The target is a bacterial DUF2203 domain-containing protein.

Target sequence: MLFEKYFTPAEAVKTLLLVKQIVRDILNSASELRLLKIGEQKDILDNPVIADHLQKINDYVEEIKELGCFYKDWNFEIGLVDFPSIINEEEVMLCWKSDETEIKYYHYYKDGFAGRKPIPEKYFVEEIVA

Starting antibody Fv, with its heavy chain (HC) and light chain (LC) each numbered sequentially: VH: QVQLQQPGTDLVKPGASVKLSCKASGYTFKLFAMHWVKQRPGQGLEWIGNINPYDGDTNQNEKFKNKATLTVDKSSSTAYMHLSSLTSEDSAVYYCAIINIIVDYWGQGTTLTVSS VL: DIVMTQSQKFMSTSVGDRVSVTCKASQNIKNKLAWYQQKPGQSPKALIYSASNRYSGVPDRFTGSGSGTDFTLTISDVQSEDLTEYFCEQSYDTSLTFGGGTKLEIK

Modelled complex:
């Protein structure tokens, strides 16, 4: 087991509600950095507004990690989050991209985003005992 | 000021290994992935891979998975690329770069010569 | 593996002309395409991100267009310093790939 927490697809769907908000906050801070044209700045760490946004992104990525998830979009454009999981007795990552309304895909760790496959519907069903 | 400092040259013998360095300054090192790019003389750009200093996660071109190993030292804000089993095909300029839609910063490149 | 193809290795042009460099992706990459300029002996410099957006400090004569699989870098009013090499690059996948490059030469 490579990770401390593993999600069922049902658990990931529940956690996604918070993850969506955090990713929105990450992308908003990245957008502010683009508007500030930090590529033209010589001493970006001395600019308190830029430093604030960089700190916010750091804190938000840490929040994702504290939920047991991993932020994977280091281009800061679309937002991509992996949830460690087990599908068909194999370790995989449930994969969500911020323009997707829900979690529908997984990939093997080595295959990355490009290797995404649909999650079989049966894995979304939780056992209910009345 | 953002800087990616690379040594200018390195000369090594075939069969040896080398560890190329890229020292970053002037930004928050752990928030931006460091990319490595190879360019042989007179040839185009070839992406080797990247490493995210935040968690050490890497993505690599399959061509280089048995050739290059990417690491970072967060305490010194330095990225490293270890190249093994060197041959003349490894003679090239190697760049480190920060590439994303926010910024684009490149090191000056290290010219590696593998020669008997 | 996303292959980026720049079909013309060399293109001839003159100062003051308008020239277009093309790039094709082996699959739909939406707008996740960047253009780079590289002068001899120098590091690459990004010109365009997300297919059509100029990086800060890039002259207005550089224009990026296209989406999906077909992309174009257009240089209007070519200057002598523009007679160098241009690469496209995709960031749609976590593994990045560059095109083979197009060298602009004096006619």

All structures and outcomes here are computed predictions, and none has been tested by experiment.

## Trial 1: LC S50→K

LC S50, in CDR-L2, hydrogen bonds to E77 in a target loop. The mutation replaces its small hydroxyl side chain with a long, positive one. Of the two, the starting design and the S50→K variant, the better predicted binder is the starting design, which remains the reference.

A lysine near a glutamate suggests a salt bridge, but LC K50 only grazes target E77. HC D57 also loses its hydrogen bond to target Y109, and HC I102 its contact with target R34. The lysine is probably too long for a spot that serine already fits, especially with LC K32 already paired to that glutamate.

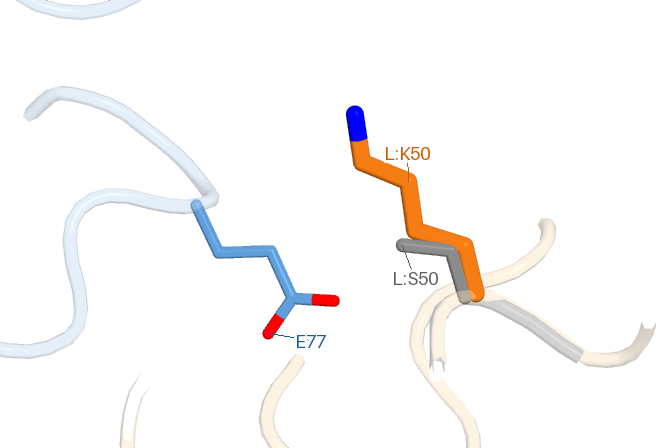
LC S50→K near target E77, with the old binder laid onto the new pose, the old side chain in gray, the new one in orange and target residues in blue. Only one of the repeated predictions is pictured each time, with dashes for its possible hydrogen bonds; some don't hold up in repeat predictions, and the text doesn't count them.

## Trial 2: HC Y54→F and HC I101→T

HC Y54, in CDR-H2, rests against target V61 and W74 and hydrogen bonds to target E62. HC I101, in CDR-H3, touches target R34, N75 and E77, and its backbone hydrogen bonds to N75. Put simply, the two mutations are predicted to make this binder stick more tightly, and the variant becomes the reference.

HC F54 lacks the hydroxyl but keeps its ring against target V61, E62 and W74, while HC K30 gains a salt bridge to E62. HC T101 hydrogen bonds to target R34 and the backbone of N75, and still touches E77. Removing one hydroxyl may free the glutamate for a charged partner, and adding the other may suit the polar surroundings of CDR-H3. The trial cannot separate their contributions.

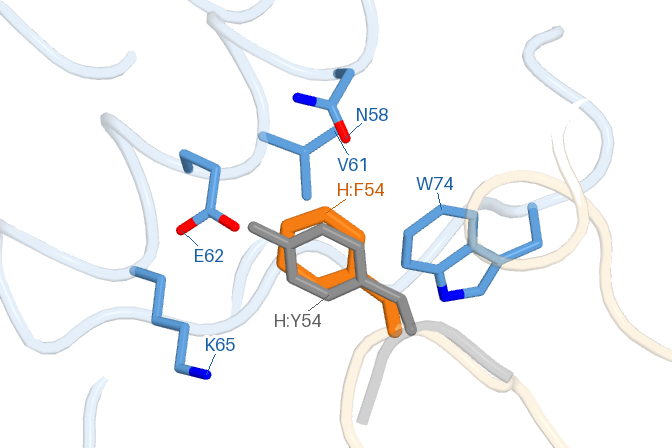
HC Y54→F with target N58, V61, E62, K65 and W74.

## Trial 3: HC G26→Y and HC V103→H

HC G26, in CDR-H1, lies at the edge of target I44 and L45, while HC V103, in CDR-H3, sits against target I38. The sequence containing G26→Y and V103→H is predicted to bind far more loosely, so the reference stands.

HC Y26 finds no lasting partner, and HC H103 still meets target I38. A few contacts appear elsewhere, but the salt bridge from HC K30 to target E62 disappears, as does the contact between HC F54 and target W74. The glycine may allow a backbone shape that tyrosine resists, or the larger, more polar histidine may fit poorly against isoleucine. Either mutation could be responsible.

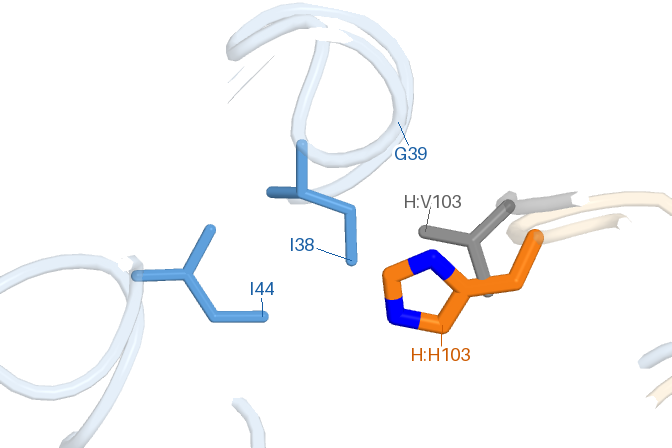
HC V103→H with target I38, G39 and I44.

## Trial 4: LC Y49→R

LC Y49, a framework residue just before CDR-L2, leans against target R34. Per the model, Y49→R probably leaves affinity about where it is, and the mutation is not kept.

LC R49 puts a positive charge near target R34. HC T101 loses its hydrogen bond to that arginine, and HC I102 loses contact with target A30 and F76. Meanwhile, HC V2 gains a backbone hydrogen bond with target K42, and HC T101 bonds to the backbone of target W74. These gains may offset the repulsion and the lost packing.

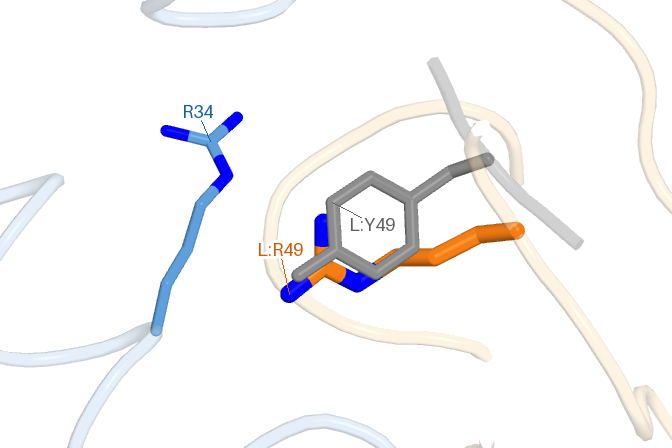
LC Y49→R with target R34.

## Trial 5: HC F54→D and HC N100→F

HC F54 covers target V61, E62 and W74, and HC N100, in CDR-H3, touches target N75. Together, F54→D and N100→F may render the binder less potent than the reference, according to the prediction. Neither is carried forward.

The binder shifts on the target. HC F100 reaches a hydrophobic patch of target L33, L54 and F76 while still touching N75. HC D54 and HC D55 form salt bridges with target K65, but the new aspartate also lies near the like-charged target E62, whose bridge to HC K30 is lost. Losing the ring and adding repulsion could outweigh the new packing, although the bulk of HC F100 could also be what displaces the binder.

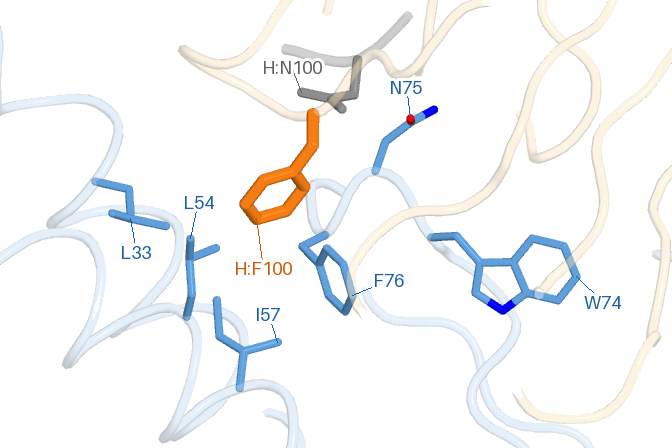
HC N100→F with target L33, L54, I57, W74, N75 and F76.

## Trial 6: HC N100→L and LC K32→A

HC N100 lies against target N75, and LC K32, in CDR-L1, forms a salt bridge with target E77. Between the reference and this double mutant, the reference is by far the better predicted binder, and it stays.

The variant cannot be placed on the target with confidence, so there are no new contacts to interpret. Alanine cannot make the salt bridge, and leucine removes a polar group beside the same target loop. Either loss might matter, but neither is tested alone.

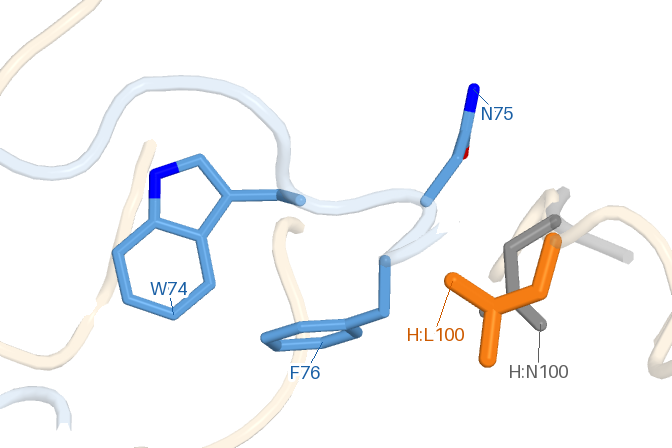
HC N100→L with target W74, N75 and F76.

## Trial 7: HC I102→P

HC I102, in CDR-H3, nestles among target A30, L33, R34, I38 and F76. Put simply, I102→P is expected to make this binder stick far less tightly, and it is dropped.

Again no reliable binding arrangement emerges, but here a single mutation is responsible. Proline has less reach than isoleucine, lacks a backbone NH and restricts the shape of the loop. It probably fails to fill this largely hydrophobic pocket, distorts CDR-H3, or both.

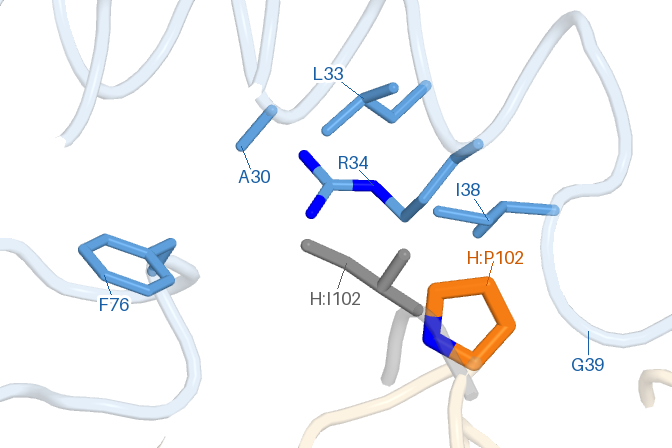
HC I102→P with target A30, L33, R34, I38, G39 and F76.

## Trial 8: HC N52→Q

HC N52, in CDR-H2, contacts target W74. The mutation keeps its amide and lengthens the side chain by one carbon. The sequence containing N52→Q binds more tightly in the model and becomes the reference.

HC Q52 still lies against target W74. HC N100 gains a hydrogen bond to the backbone of that tryptophan, while HC D57 loses its bond to target Y109. The longer side chain may seat the target loop more favorably, although this exchange of contacts does not fully explain the gain.

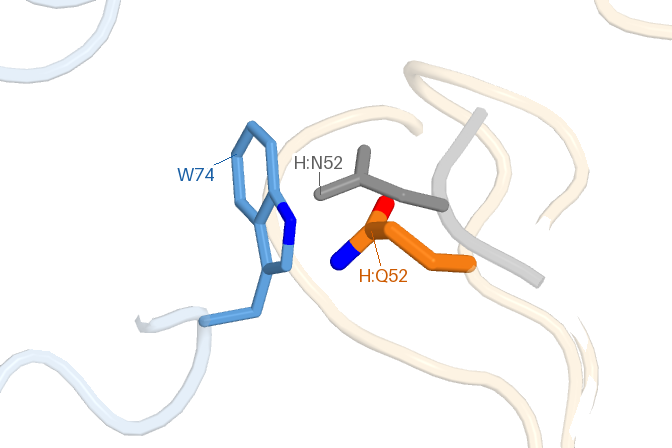
HC N52→Q with target W74.

## Trial 9: HC F54→L

In the current reference, HC F54 spans target V61, E62, K65 and W74. Per the model, F54→L probably lowers affinity, so phenylalanine stays.

HC L54 merely brushes target V61 and E62. HC A33, HC N50 and HC D57 pick up contacts with target W74, apparently without making up the loss. Hydrophobicity alone seems insufficient here: a broad, flat ring can bridge the target helix and the tryptophan, whereas leucine falls short.

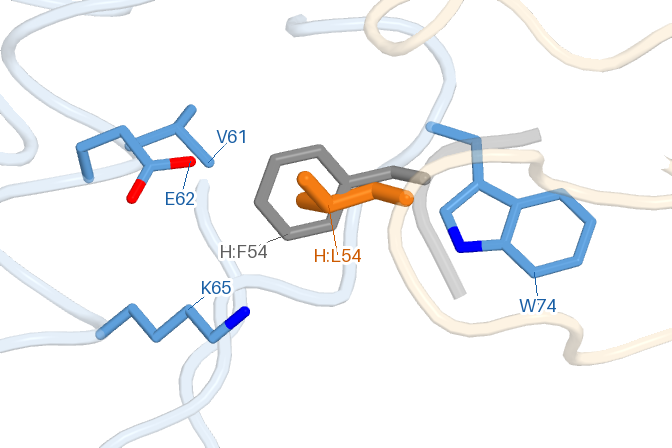
HC F54→L with target V61, E62, K65 and W74.

## Trial 10: HC D57→W

HC D57, in CDR-H2, forms a salt bridge with target K72. Relative to the reference, D57→W is predicted to leave the binder about equally potent, and it is not adopted.

HC W57 gives up the salt bridge and lies against target Y109 instead. Aromatic packing seems to be worth roughly as much as the charge pair it replaces, which suggests that this position accepts quite different chemistries.

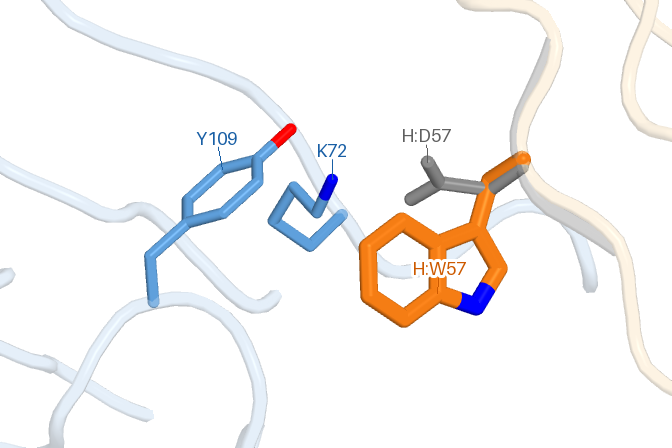
HC D57→W with target K72 and Y109.

## Trial 11: HC Y27→I

HC Y27, in CDR-H1, makes only glancing contact with target I44 and L45. Of the two, the reference and the Y27→I variant, neither is clearly the better predicted binder, so tyrosine stays.

HC I27 is just as loosely engaged with those residues, and HC Y105 gains a hydrogen bond to the backbone of target I38. Since neither side chain at HC position 27 presses into the target, exchanging them probably matters little.

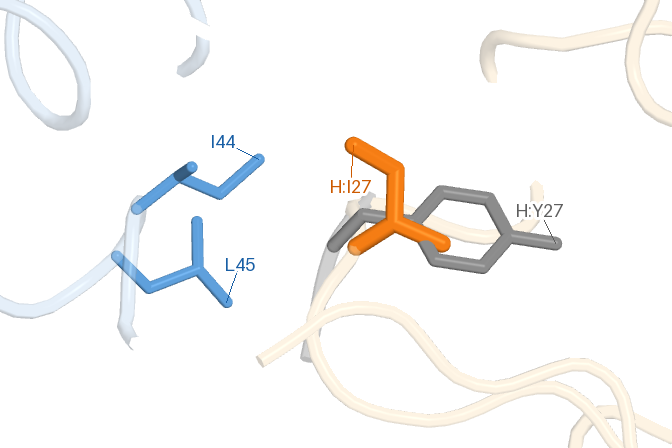
HC Y27→I with target I44 and L45.

## Trial 12: LC S56→G

LC S56, in CDR-L2, touches target K37 and hydrogen bonds to its backbone. Put simply, S56→G makes the modelled binder stick more tightly, and this variant becomes the reference.

LC G56 only skims target K37, G39 and E40. However, the backbone of LC R54 now hydrogen bonds to target K37, and HC V2 makes a backbone-to-backbone bond with target K42. Removing the side chain may let this target loop settle closer to the antibody's main chain. The HC V2 bond also appears in trial 4 without a net gain, so it may be only part of the explanation.

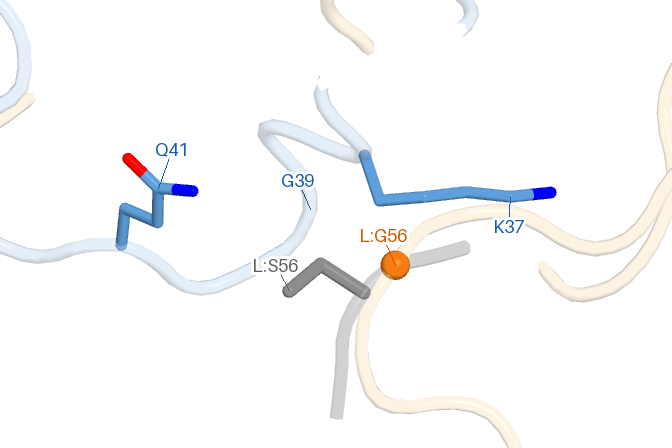
LC S56→G with target K37, G39 and Q41.

## Trial 13: HC F54→W

HC F54 still lies across target V61, E62, K65 and W74, and the mutation enlarges its ring system. The sequence containing F54→W is predicted to bind with much the same tightness, and the reference is retained.

HC W54 keeps contact with target V61 and W74, and hydrogen bonds to target K65 through its own backbone and to the backbone of target Y71. HC A33 and HC H35 now meet target W74, and HC F32 meets target F76. In exchange, HC Q52 and HC N100 lose their interactions with target W74, and HC D55 its salt bridge to target K72. The result fits a preference for an aromatic ring here, with extra size rearranging the neighbors for no net benefit.

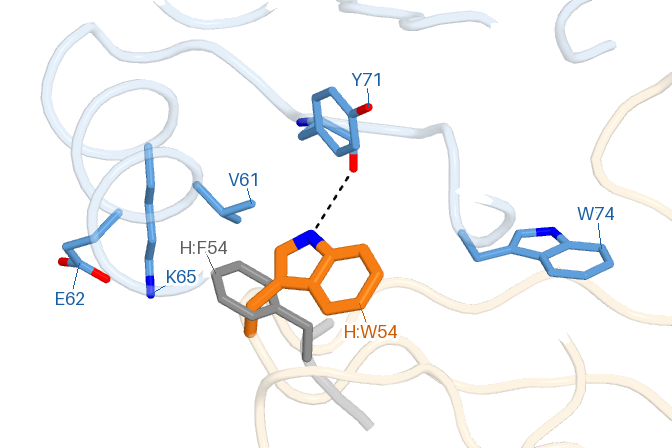
HC F54→W with target V61, E62, K65, Y71 and W74.

## Trial 14: HC L31→M

HC L31, in CDR-H1, fits against target L54, I57, N58 and F76. Per the model, L31→M probably reduces affinity, so leucine is kept.

HC M31 holds on to target I57 and N58 but loses L54 and F76. Both side chains are hydrophobic, so shape is the likely difference. Branched leucine seems to fill the patch more completely than slender, flexible methionine.

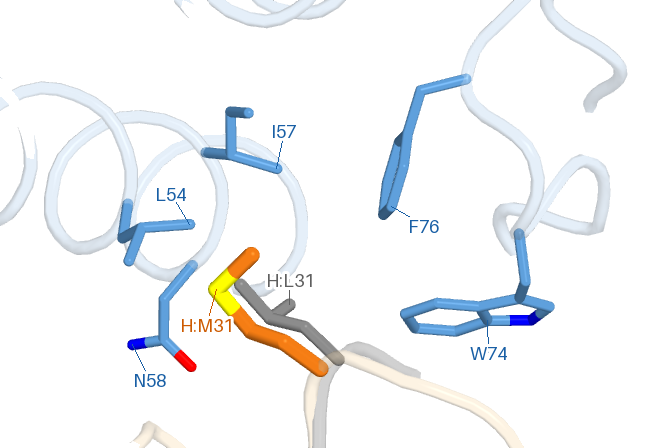
HC L31→M with target L54, I57, N58, W74 and F76.

## Trial 15: HC M34→I

HC M34, in CDR-H1, has no persistent contact with the target. M34→I is expected to leave the binder about as potent as the reference, and it is not carried forward.

HC I34 also stays clear of the target, and the only new contact is between LC Y55 and target G39. A conservative swap away from the binding surface probably has little influence on it.

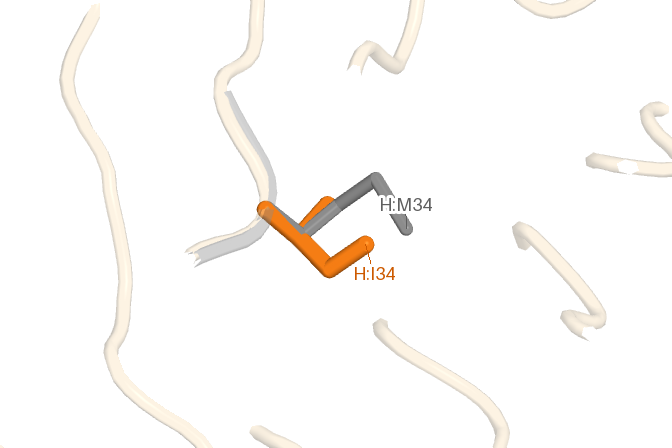
HC M34→I, with no target residue close enough to be drawn.

## The final design

The best design overall is the reference established in trial 12. It carries HC N52→Q, HC Y54→F, HC I101→T and LC S56→G. It is predicted to bind far better than the starting design, and its interface is modelled with confidence.

Final sequence: VH: QVQLQQPGTDLVKPGASVKLSCKASGYTFKLFAMHWVKQRPGQGLEWIGNIQPFDGDTNQNEKFKNKATLTVDKSSSTAYMHLSSLTSEDSAVYYCAIINTIVDYWGQGTTLTVSS VL: DIVMTQSQKFMSTSVGDRVSVTCKASQNIKNKLAWYQQKPGQSPKALIYSASNRYGGVPDRFTGSGSGTDFTLTISDVQSEDLTEYFCEQSYDTSLTFGGGTKLEIK

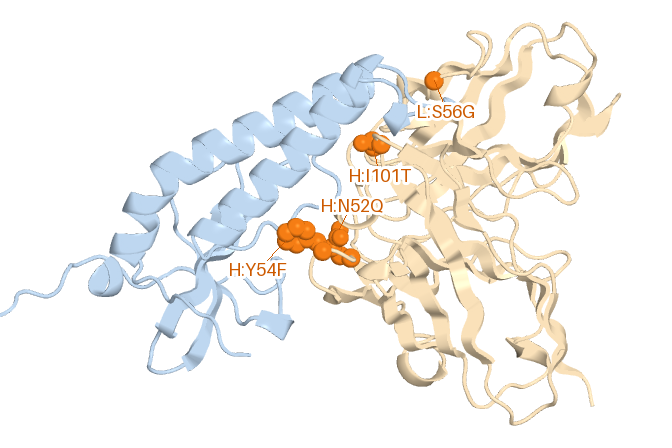
The whole final complex, with the target in pale blue, the binder in pale orange and the side chains that differ from the start as orange spheres.

## What this target wants from a binder

The predictions favor hydrophobic side chains of well-matched shape at the core. Isoleucine at HC 102 fills the pocket formed by target A30, L33, R34 and F76, and leucine at HC 31 covers target L54, I57 and F76. HC 54 does best with an aromatic ring across target V61 and W74, with phenylalanine and tryptophan about equal. Glutamine at HC 52 is preferred to asparagine beside the same tryptophan.

Around this core, the models favor polar partners. HC K30 pairs with target E62 and LC K32 with target E77, HC T101 hydrogen bonds to target R34 and E77, and HC N100 bonds to the backbone of target W74. These roles rest mainly on modelled contacts, since none of these positions is mutated alone. Along the target loop from K37 to D43, backbone hydrogen bonds are prominent, and glycine is favored over serine at LC 56. HC 27, HC 34, HC 57 and LC 49 tolerate the substitutions tried, without benefit.

The predictions argue against proline at HC 102, leucine at HC 54, methionine at HC 31 and lysine at LC 50. They also disfavor three combinations: HC G26→Y with HC V103→H, HC F54→D with HC N100→F, and HC N100→L with LC K32→A. Overall, they favor small adjustments that preserve the hydrophobic core and the salt bridges to target E62 and E77.